Shaping a nanobody against a bacterial cyclase

The target is a bacterial cyclase, or possibly one domain of it: MTASFTEVTRAVCTPEELFDLSLSIDTHLESMAHSGERAVGGVTSGAIGLGESVTWRARHFGVVWKMTSRITDLDRPHRFVDEQVRGPFRSFHHEHRFERTGDVTVMTDTVTLRSPLLGWIVEPLLLRPYLQRLIRTRNTVLVDTLAHRRSDPAA

The starting nanobody, numbered sequentially along its chain: DVQLVESGGGLVQPGGSLRLSCAASGFTSSAFIMGWFRQAPGKEREFIGAIFVADGNTFYAVSEKGRFTISRDNSKNTLYLQMNSLRPEDTAVYYCAAGSYNDEDGRLEVYWGQGTLVTVSS

Co-folded model of the target and the binder:
């Protein structure tokens, strides 16, 4: 059984700016500070590129999780995909799309996953809302980072 | 190695109450979520509710709210289902289940008990 959801974020920026920031390991870790997330393997700082992997370690629901993701598709500044190559899900596929509309970039995150717990009705009540909140939190940090850079020329 | 053993099923009259227990053993790491399911004759297995082990938060299927309560005794690693105001349509085999994260293989595992029969009849 497959679950999917989409999160749409709008920011006053170029697609290149948001695309490049979305590949920053450092910015991702800042956005996930609430879970104590760490990059413990693969590309642990800076930007991650096509074919590269990162192993995340984070606390959720009272448990410390590990997940290894790889960038499996990349078309700058339009689109990239990261997928779980090892971790708690049966599969996890995260597509990031970036489209220009005037001065605004529209970023669309589409997550498709399979989990052993989907039959517990846990997905619609807990997992999906939780994952959507995590992505929304990350995207808020990305947007705020770009807004700060626009206001502070020293950045 | 992992075992979930349900108990407490039996015959009960409509309007009655029953408390089911599920003893868990054999986990190398703690389950992070435990839950109850049921299967009536000729029907698919139905989720009742679950509890997170770490903080005790509970979740219930919409159809069962108000009559059933899930709780857990951490010291005995035992999950409970309190069922009140029982009706003939509650007749089913009741299953305990647990989700565990195994650091060694990095995957979620789901374990099931063998079930306990509850019959609600005059």
């Amino acid at each position: 059984m497959t679950a999917s959801f989409t999160e749409v974020t709008r920011a006053v920026c170029t697609p290149e700016e948001l695309f490049d920031l979305s590949l920053s390991i450092d910015t991702h870790l800042e956005s996930m500070a609430h879970s104590g997330e760490r990059a413990v393997g693969g590309v642990t700082s800076g930007a991650i590129g096509l074919g590269e992997s990162v192993t995340w370690r984070a606390r959720h629901f009272g448990v410390v999780w590990k997940m290894t993701s790889r960038i499996t598709d990349l078309d700058r500044p339009h689109r990239f995909v990261d997928e779980q190559v090892r971790g708690p899900f049966r599969s996890f596929h995260h597509e990031h799309r970036f489209e220009r509309t005037g001065d605004v970039t529209v970023m669309t995150d589409t997550v498709t996953l399979r989990s052993p717990l989907l039959g517990w009705i846990v997905e619609p009540l807990l997992l999906r809302p939780y994952l959507q909140r995590l992505i929304r939190t990350r995207n808020t940090v990305l947007v705020d980072t770009l807004a700060h850079r626009r206001s502070d020329p020293a950045a | 190695d992992v075992q979930l053993v349900e108990s407490g099923g039996g015959l009960v009259q409509p309007g009655g109450s029953l408390r089911l227990s599920c003893a868990a053993s054999g986990f190398t790491s703690s389950a992070f979520i435990m839950g109850w399911f049921r299967q009536a004759p000729g029907k698919e297995r139905e989720f009742i509710g679950a509890i997170f082990v770490a903080d005790g938060n509970t979740f219930y299927a919409v159809s069962e709210k108000g009559r059933f309560t899930i709780s857990r005794d951490n010291s005995k690693n035992t999950l409970y289902l309190q069922m009140n105001s029982l009706r003939p349509e509650d007749t089913a085999v009741y299953y305990c289940a647990a989700g565990s994260y195994n650091d060694e293989d990095g995957r979620l595992e789901v374990y099931w008990g063998q079930g306990t029969l509850v019959t609600v009849s005059s």

All structures and binding outcomes here are computer predictions, not measurements.

What happens with A to W at position 97? The binder's A97, in CDR3, rests against target W120. The variant is predicted to bind more weakly and is dropped. It has no reliable modelled position on the target, but a second tryptophan probably crowds the space that W120 occupies.

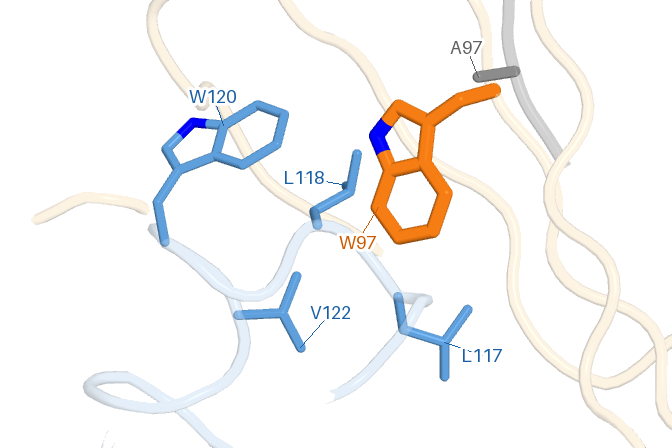
A to W at position 97 near target L117 and W120, with the old side chain gray, the new one orange and target residues blue. Throughout, dashed lines are the polar contacts of just the one model drawn; the description keeps to bonds found in a majority of the models.

What about G to D at position 106? This CDR3 glycine only grazes target G87 and P88. The substitution is predicted to boost binding, and the variant becomes the working design. The aspartate reaches target K66, R86 and G87 and forms a salt bridge with R86, while binder L108 gains a backbone hydrogen bond with target P88. A negative charge likely suits this basic patch.

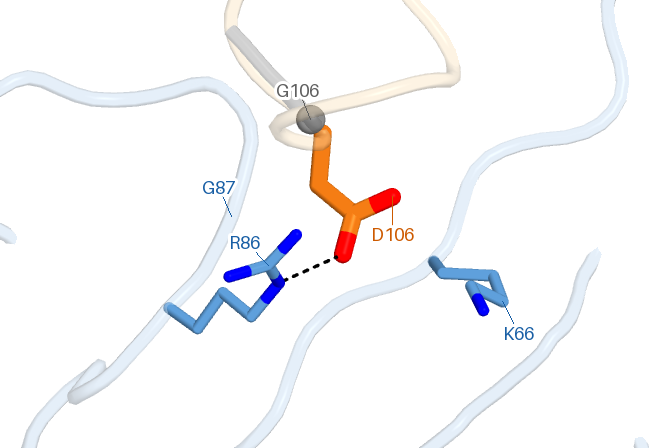
G to D at position 106, with target K66, R86 and G87.

How does D to T at position 105 fare? Binder D105 lightly brushes target R86. Predicted binding is about the same, so the working design keeps its aspartate. Threonine makes equally faint contact, which suggests that this position contributes little directly.

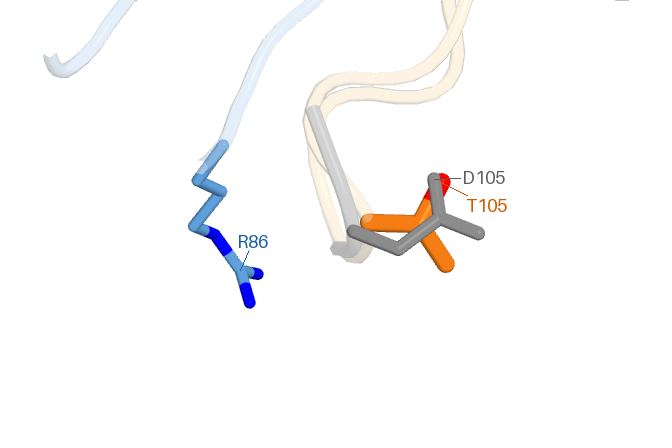
D to T at position 105, beside target R86.

What if F to T at position 52 comes with E to Q at position 104? Binder F52, in CDR2, lies against target F61 and L126, and binder E104 hydrogen-bonds to target R86 through its backbone. The variant is expected to be a stronger binder, and both substitutions are kept. Threonine only skims target L126, glutamine preserves the backbone bond, and binder F32 trades target V63 for F61. That repacking may make up for the lost ring, but neither substitution can be credited alone.

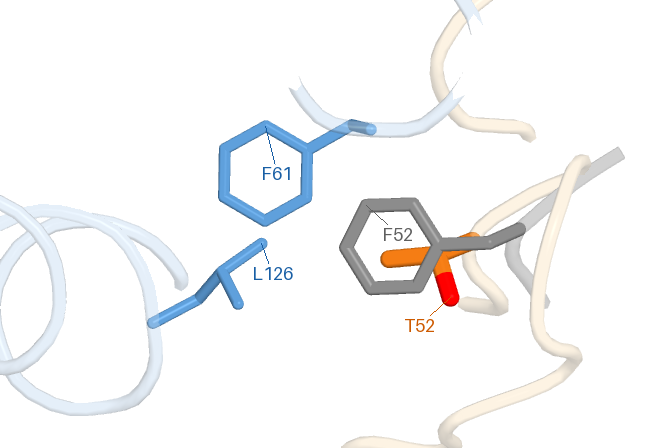
F to T at position 52, with target F61 and L126.

What does V to S at position 110 do? This CDR3 valine is in light contact with target P116, L117 and W120. The change is predicted to diminish binding and is set aside. Serine hydrogen-bonds to the backbone of target P116, but binder A50 loses its contact with target W120. The new bond apparently does not repay the disturbance to a nonpolar region.

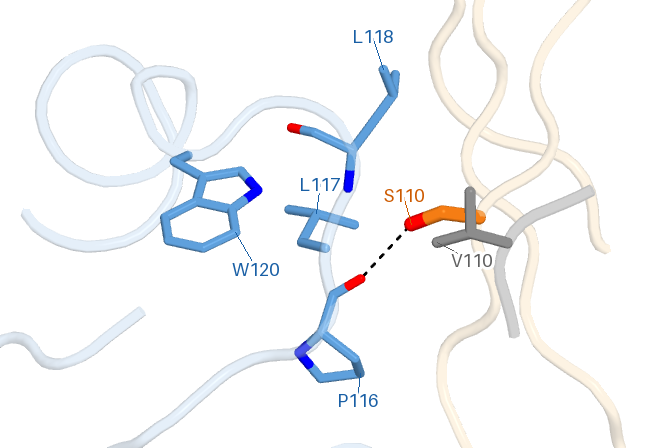
V to S at position 110, with target P116, L117 and W120.

And I to W at position 33? Binder I33, in CDR1, nestles against target L117, W120 and V122. A weaker binder is expected, so isoleucine stays. Of those three partners the tryptophan keeps only V122, and binder F47, A50 and A97 all lose their hold on target W120. The large ring seems to displace W120 from its pocket.

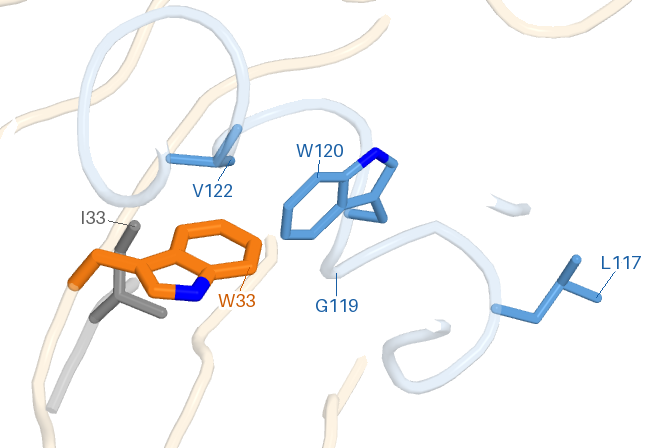
I to W at position 33, with target L117, W120 and V122.

What follows from L to K at position 108? This CDR3 leucine sits among target W65, P88, P116 and L117. The variant is predicted to bind far more weakly and is discarded. No dependable arrangement of the complex emerges, plausibly because burying a charge among these nonpolar residues is costly.

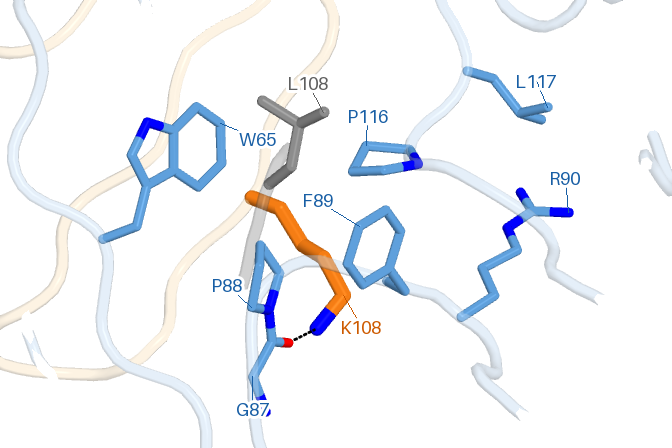
L to K at position 108, with target W65, P88, P116 and L117.

How about S to M at position 30 with A to D at position 31? Both original CDR1 residues just reach target V63. The pair is predicted to diminish binding sharply, and neither is kept. The variant cannot be placed on the target with confidence. Added bulk or a charge beside a nonpolar surface could be responsible, and the two effects cannot be separated.

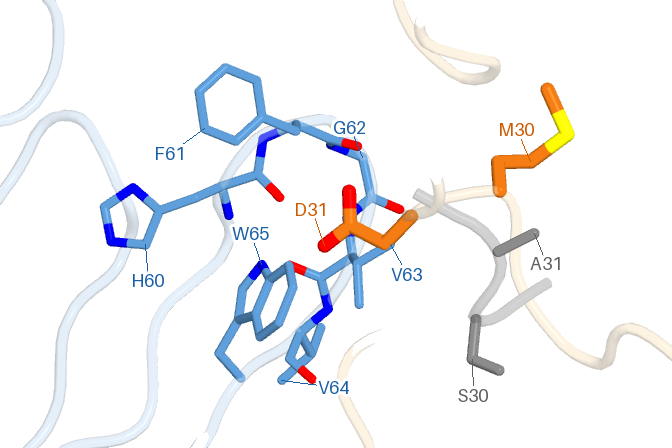
S to M at position 30 and A to D at position 31, laid onto the earlier design's pose near target F61, V63 and W65.

What comes of A to M at position 50 with L to R at position 108? Binder A50, in CDR2, touches target W120, while binder L108 meets target W65, P88, P116 and L117. This is expected to be a much weaker binder, and the working design stands. Its modelled placement is too uncertain to give contacts. Arginine likely shares lysine's difficulty at position 108, though methionine may also crowd target W120.

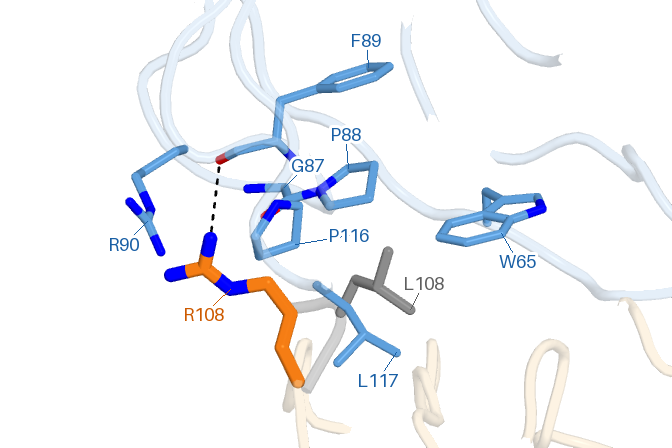
L to R at position 108, with target W65, P88, P116 and L117.

Where does V to Y at position 110 lead? The valine sits loosely by target P116, L117 and W120. The variant is predicted to bind more weakly and is not kept. Tyrosine presses against target P116, L118 and V122, but the nanobody shifts, and its I33, A50 and A97 part from target W120. Together with the serine result, this suggests a preference for a modest, nonpolar side chain.

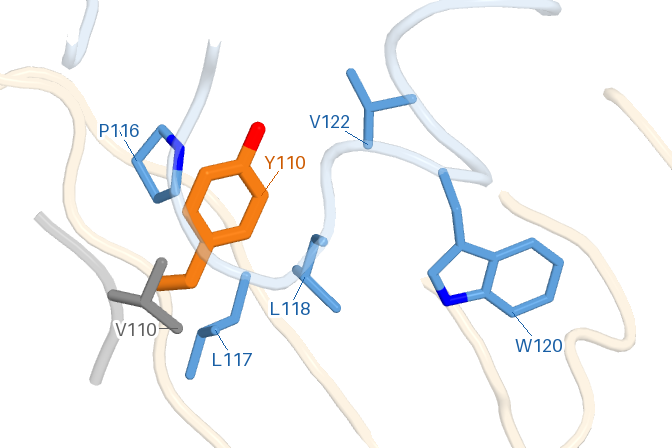
V to Y at position 110, with target P116, L118, W120 and V122.

What is the effect of D to Y at position 105? The aspartate has only a glancing contact with target R86. The substitution is predicted to diminish binding and is left out. Tyrosine touches that arginine just as lightly, and binder Y101 gains contact with target P88, so the contacts do not explain the loss.

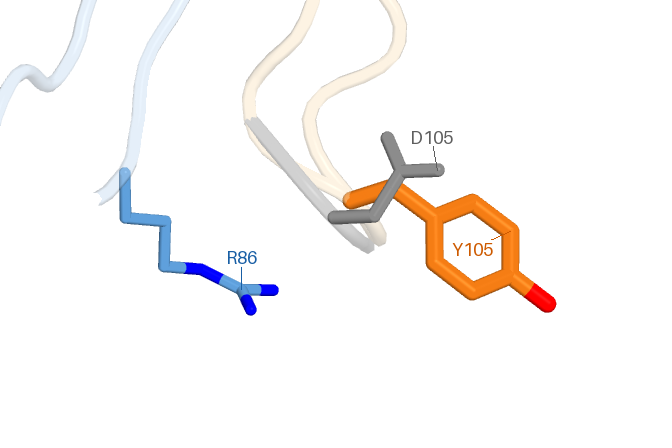
D to Y at position 105, beside target R86.

How does I to F at position 33 turn out? The isoleucine contacts target L117, W120 and V122. Weaker binding is predicted, and isoleucine is retained. Phenylalanine keeps only target L117. As with tryptophan, a rigid aromatic ring seems to fit less well than the smaller, branched side chain.

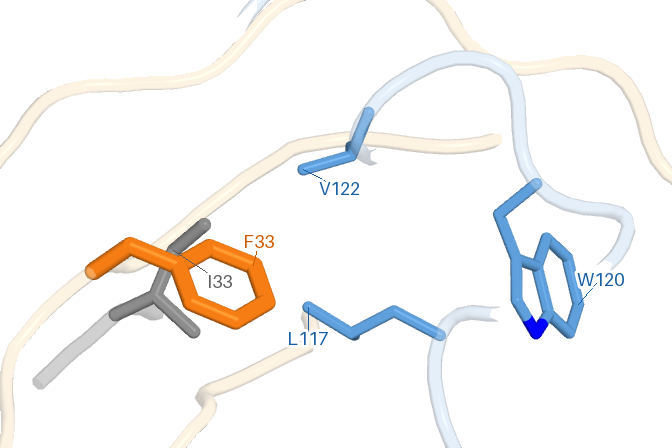
I to F at position 33, with target L117, W120 and V122.

What happens with D to N at position 106? The aspartate lies against target K66 and forms a salt bridge with target R86. The variant is expected to be a weaker binder and is dropped. Asparagine only brushes the patch, the salt bridge is gone, and binder Q104 loses its backbone bond to target R86. Since the two side chains are similar in size, charge is the likely difference.

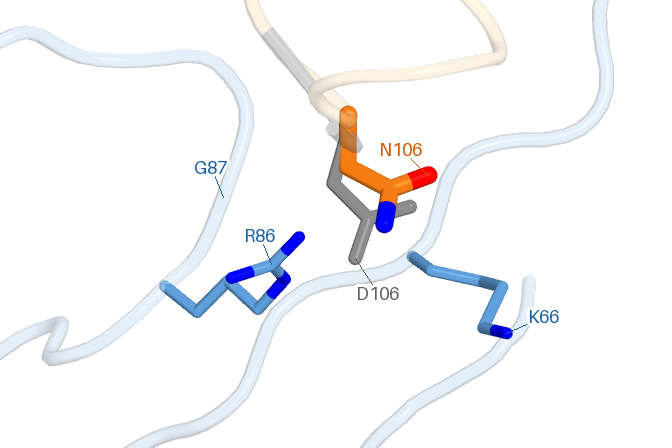
D to N at position 106, with target K66, R86 and G87.

What about G to Y at position 99? This CDR3 glycine makes slight contact with target L117 and W120. The variant is predicted to bind more weakly, so glycine remains. Tyrosine reaches target V122 and new contacts form elsewhere, but binder I33, F47 and A50 all let go of target W120. Glycine probably leaves room that the target's loop needs.

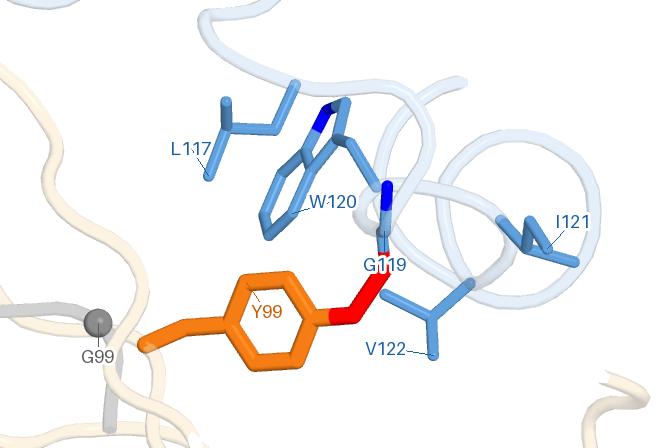
G to Y at position 99, with target L117, W120 and V122.

And R to L at position 107? Binder R107, in CDR3, scarcely meets target G87 and P88. The substitution is predicted to diminish binding greatly and is discarded. No trustworthy bound structure results, and the arginine's sparse contacts do not account for so large an effect. It might help shape the CDR3 loop.

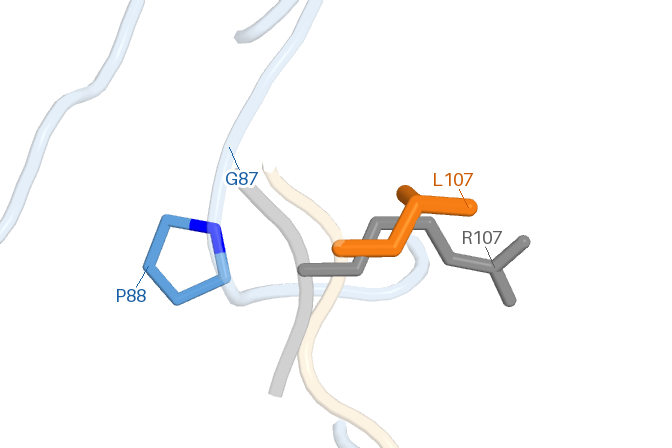
R to L at position 107, with target G87 and P88.

How does D to T at position 105 fare now that the binder carries T52 and Q104? The aspartate still only grazes target R86. This time the variant is predicted to bind more tightly, and it becomes the working design. The contacts are unchanged and offer no explanation. The new neighbor at position 104 may matter, but the earlier neutral result makes this gain less certain.

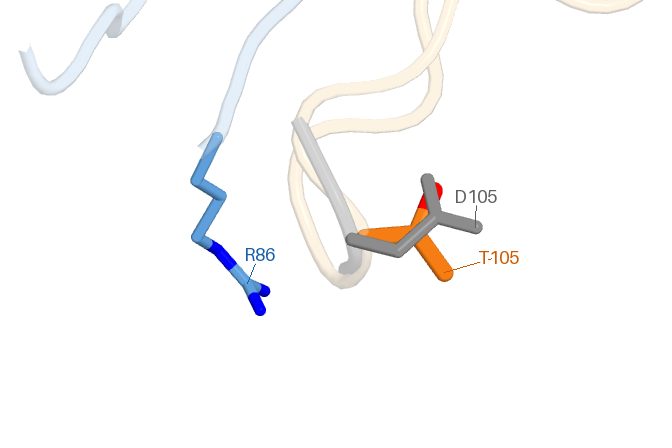
D to T at position 105, beside target R86.

What does T to R at position 52 do? In the current working design, the threonine rests on target L126. A far weaker binder is expected, so threonine stays. Arginine hardly reaches target F61 and L126, and binder F32 loses contact with both. A long, charged side chain probably disrupts a nonpolar patch that accepts phenylalanine or threonine.

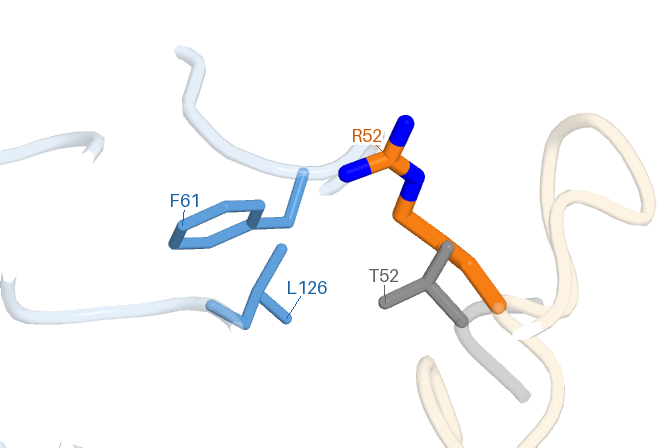
T to R at position 52, with target F61 and L126.

What comes of D to E at position 106? The aspartate contacts target K66 and R86, with a salt bridge to the latter. Predicted binding is essentially unchanged, and aspartate is kept. Glutamate forms salt bridges with both residues, which suggests that having a negative charge here matters more than its reach.

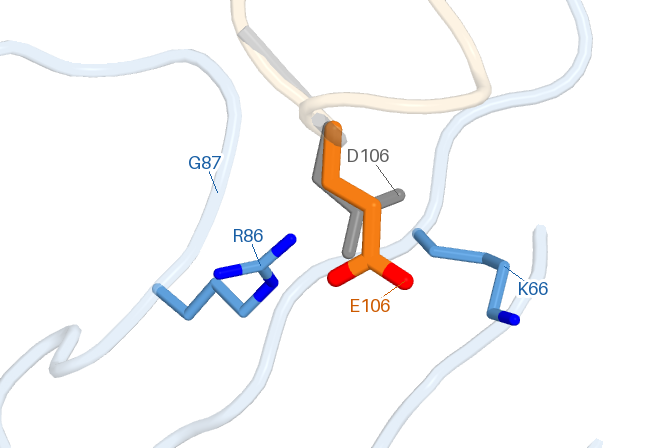
D to E at position 106, with target K66, R86 and G87.

Which design is best overall? It carries F to T at position 52, E to Q at position 104, D to T at position 105 and G to D at position 106. It is predicted to bind far more tightly than the starting nanobody, with moderate confidence in the modelled interface.

Its sequence is: DVQLVESGGGLVQPGGSLRLSCAASGFTSSAFIMGWFRQAPGKEREFIGAITVADGNTFYAVSEKGRFTISRDNSKNTLYLQMNSLRPEDTAVYYCAAGSYNDQTDRLEVYWGQGTLVTVSS

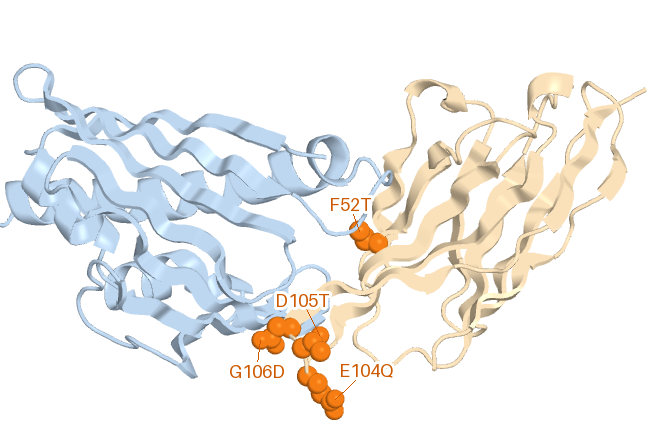
The whole final complex, with the target pale blue, the binder pale orange and the side chains that differ from the start as orange spheres.

What does this target want from a binder? The predictions favor a nonpolar pocket for target W120, lined by binder I33, F37, F47, A50 and A97. They favor leucine at binder position 108, against target W65, P116 and L117, and an acidic side chain at position 106, facing target K66 and R86. Aromatic binder residues complete the modelled interface: F32 and F59 cover the surface around target L126, and Y101 lies on target V63 and W65. Threonine suits binder position 52, at least alongside Q104, and more tentatively position 105.

The predictions disfavor aromatic bulk at binder positions 33, 97, 99, 105 and 110, serine at 110, and positive charge at 52 or 108. They also favor leaving binder R107 and the S30 and A31 pair as they are, however light their contacts look. New contacts elsewhere are not predicted to make up for loosening the pocket around target W120.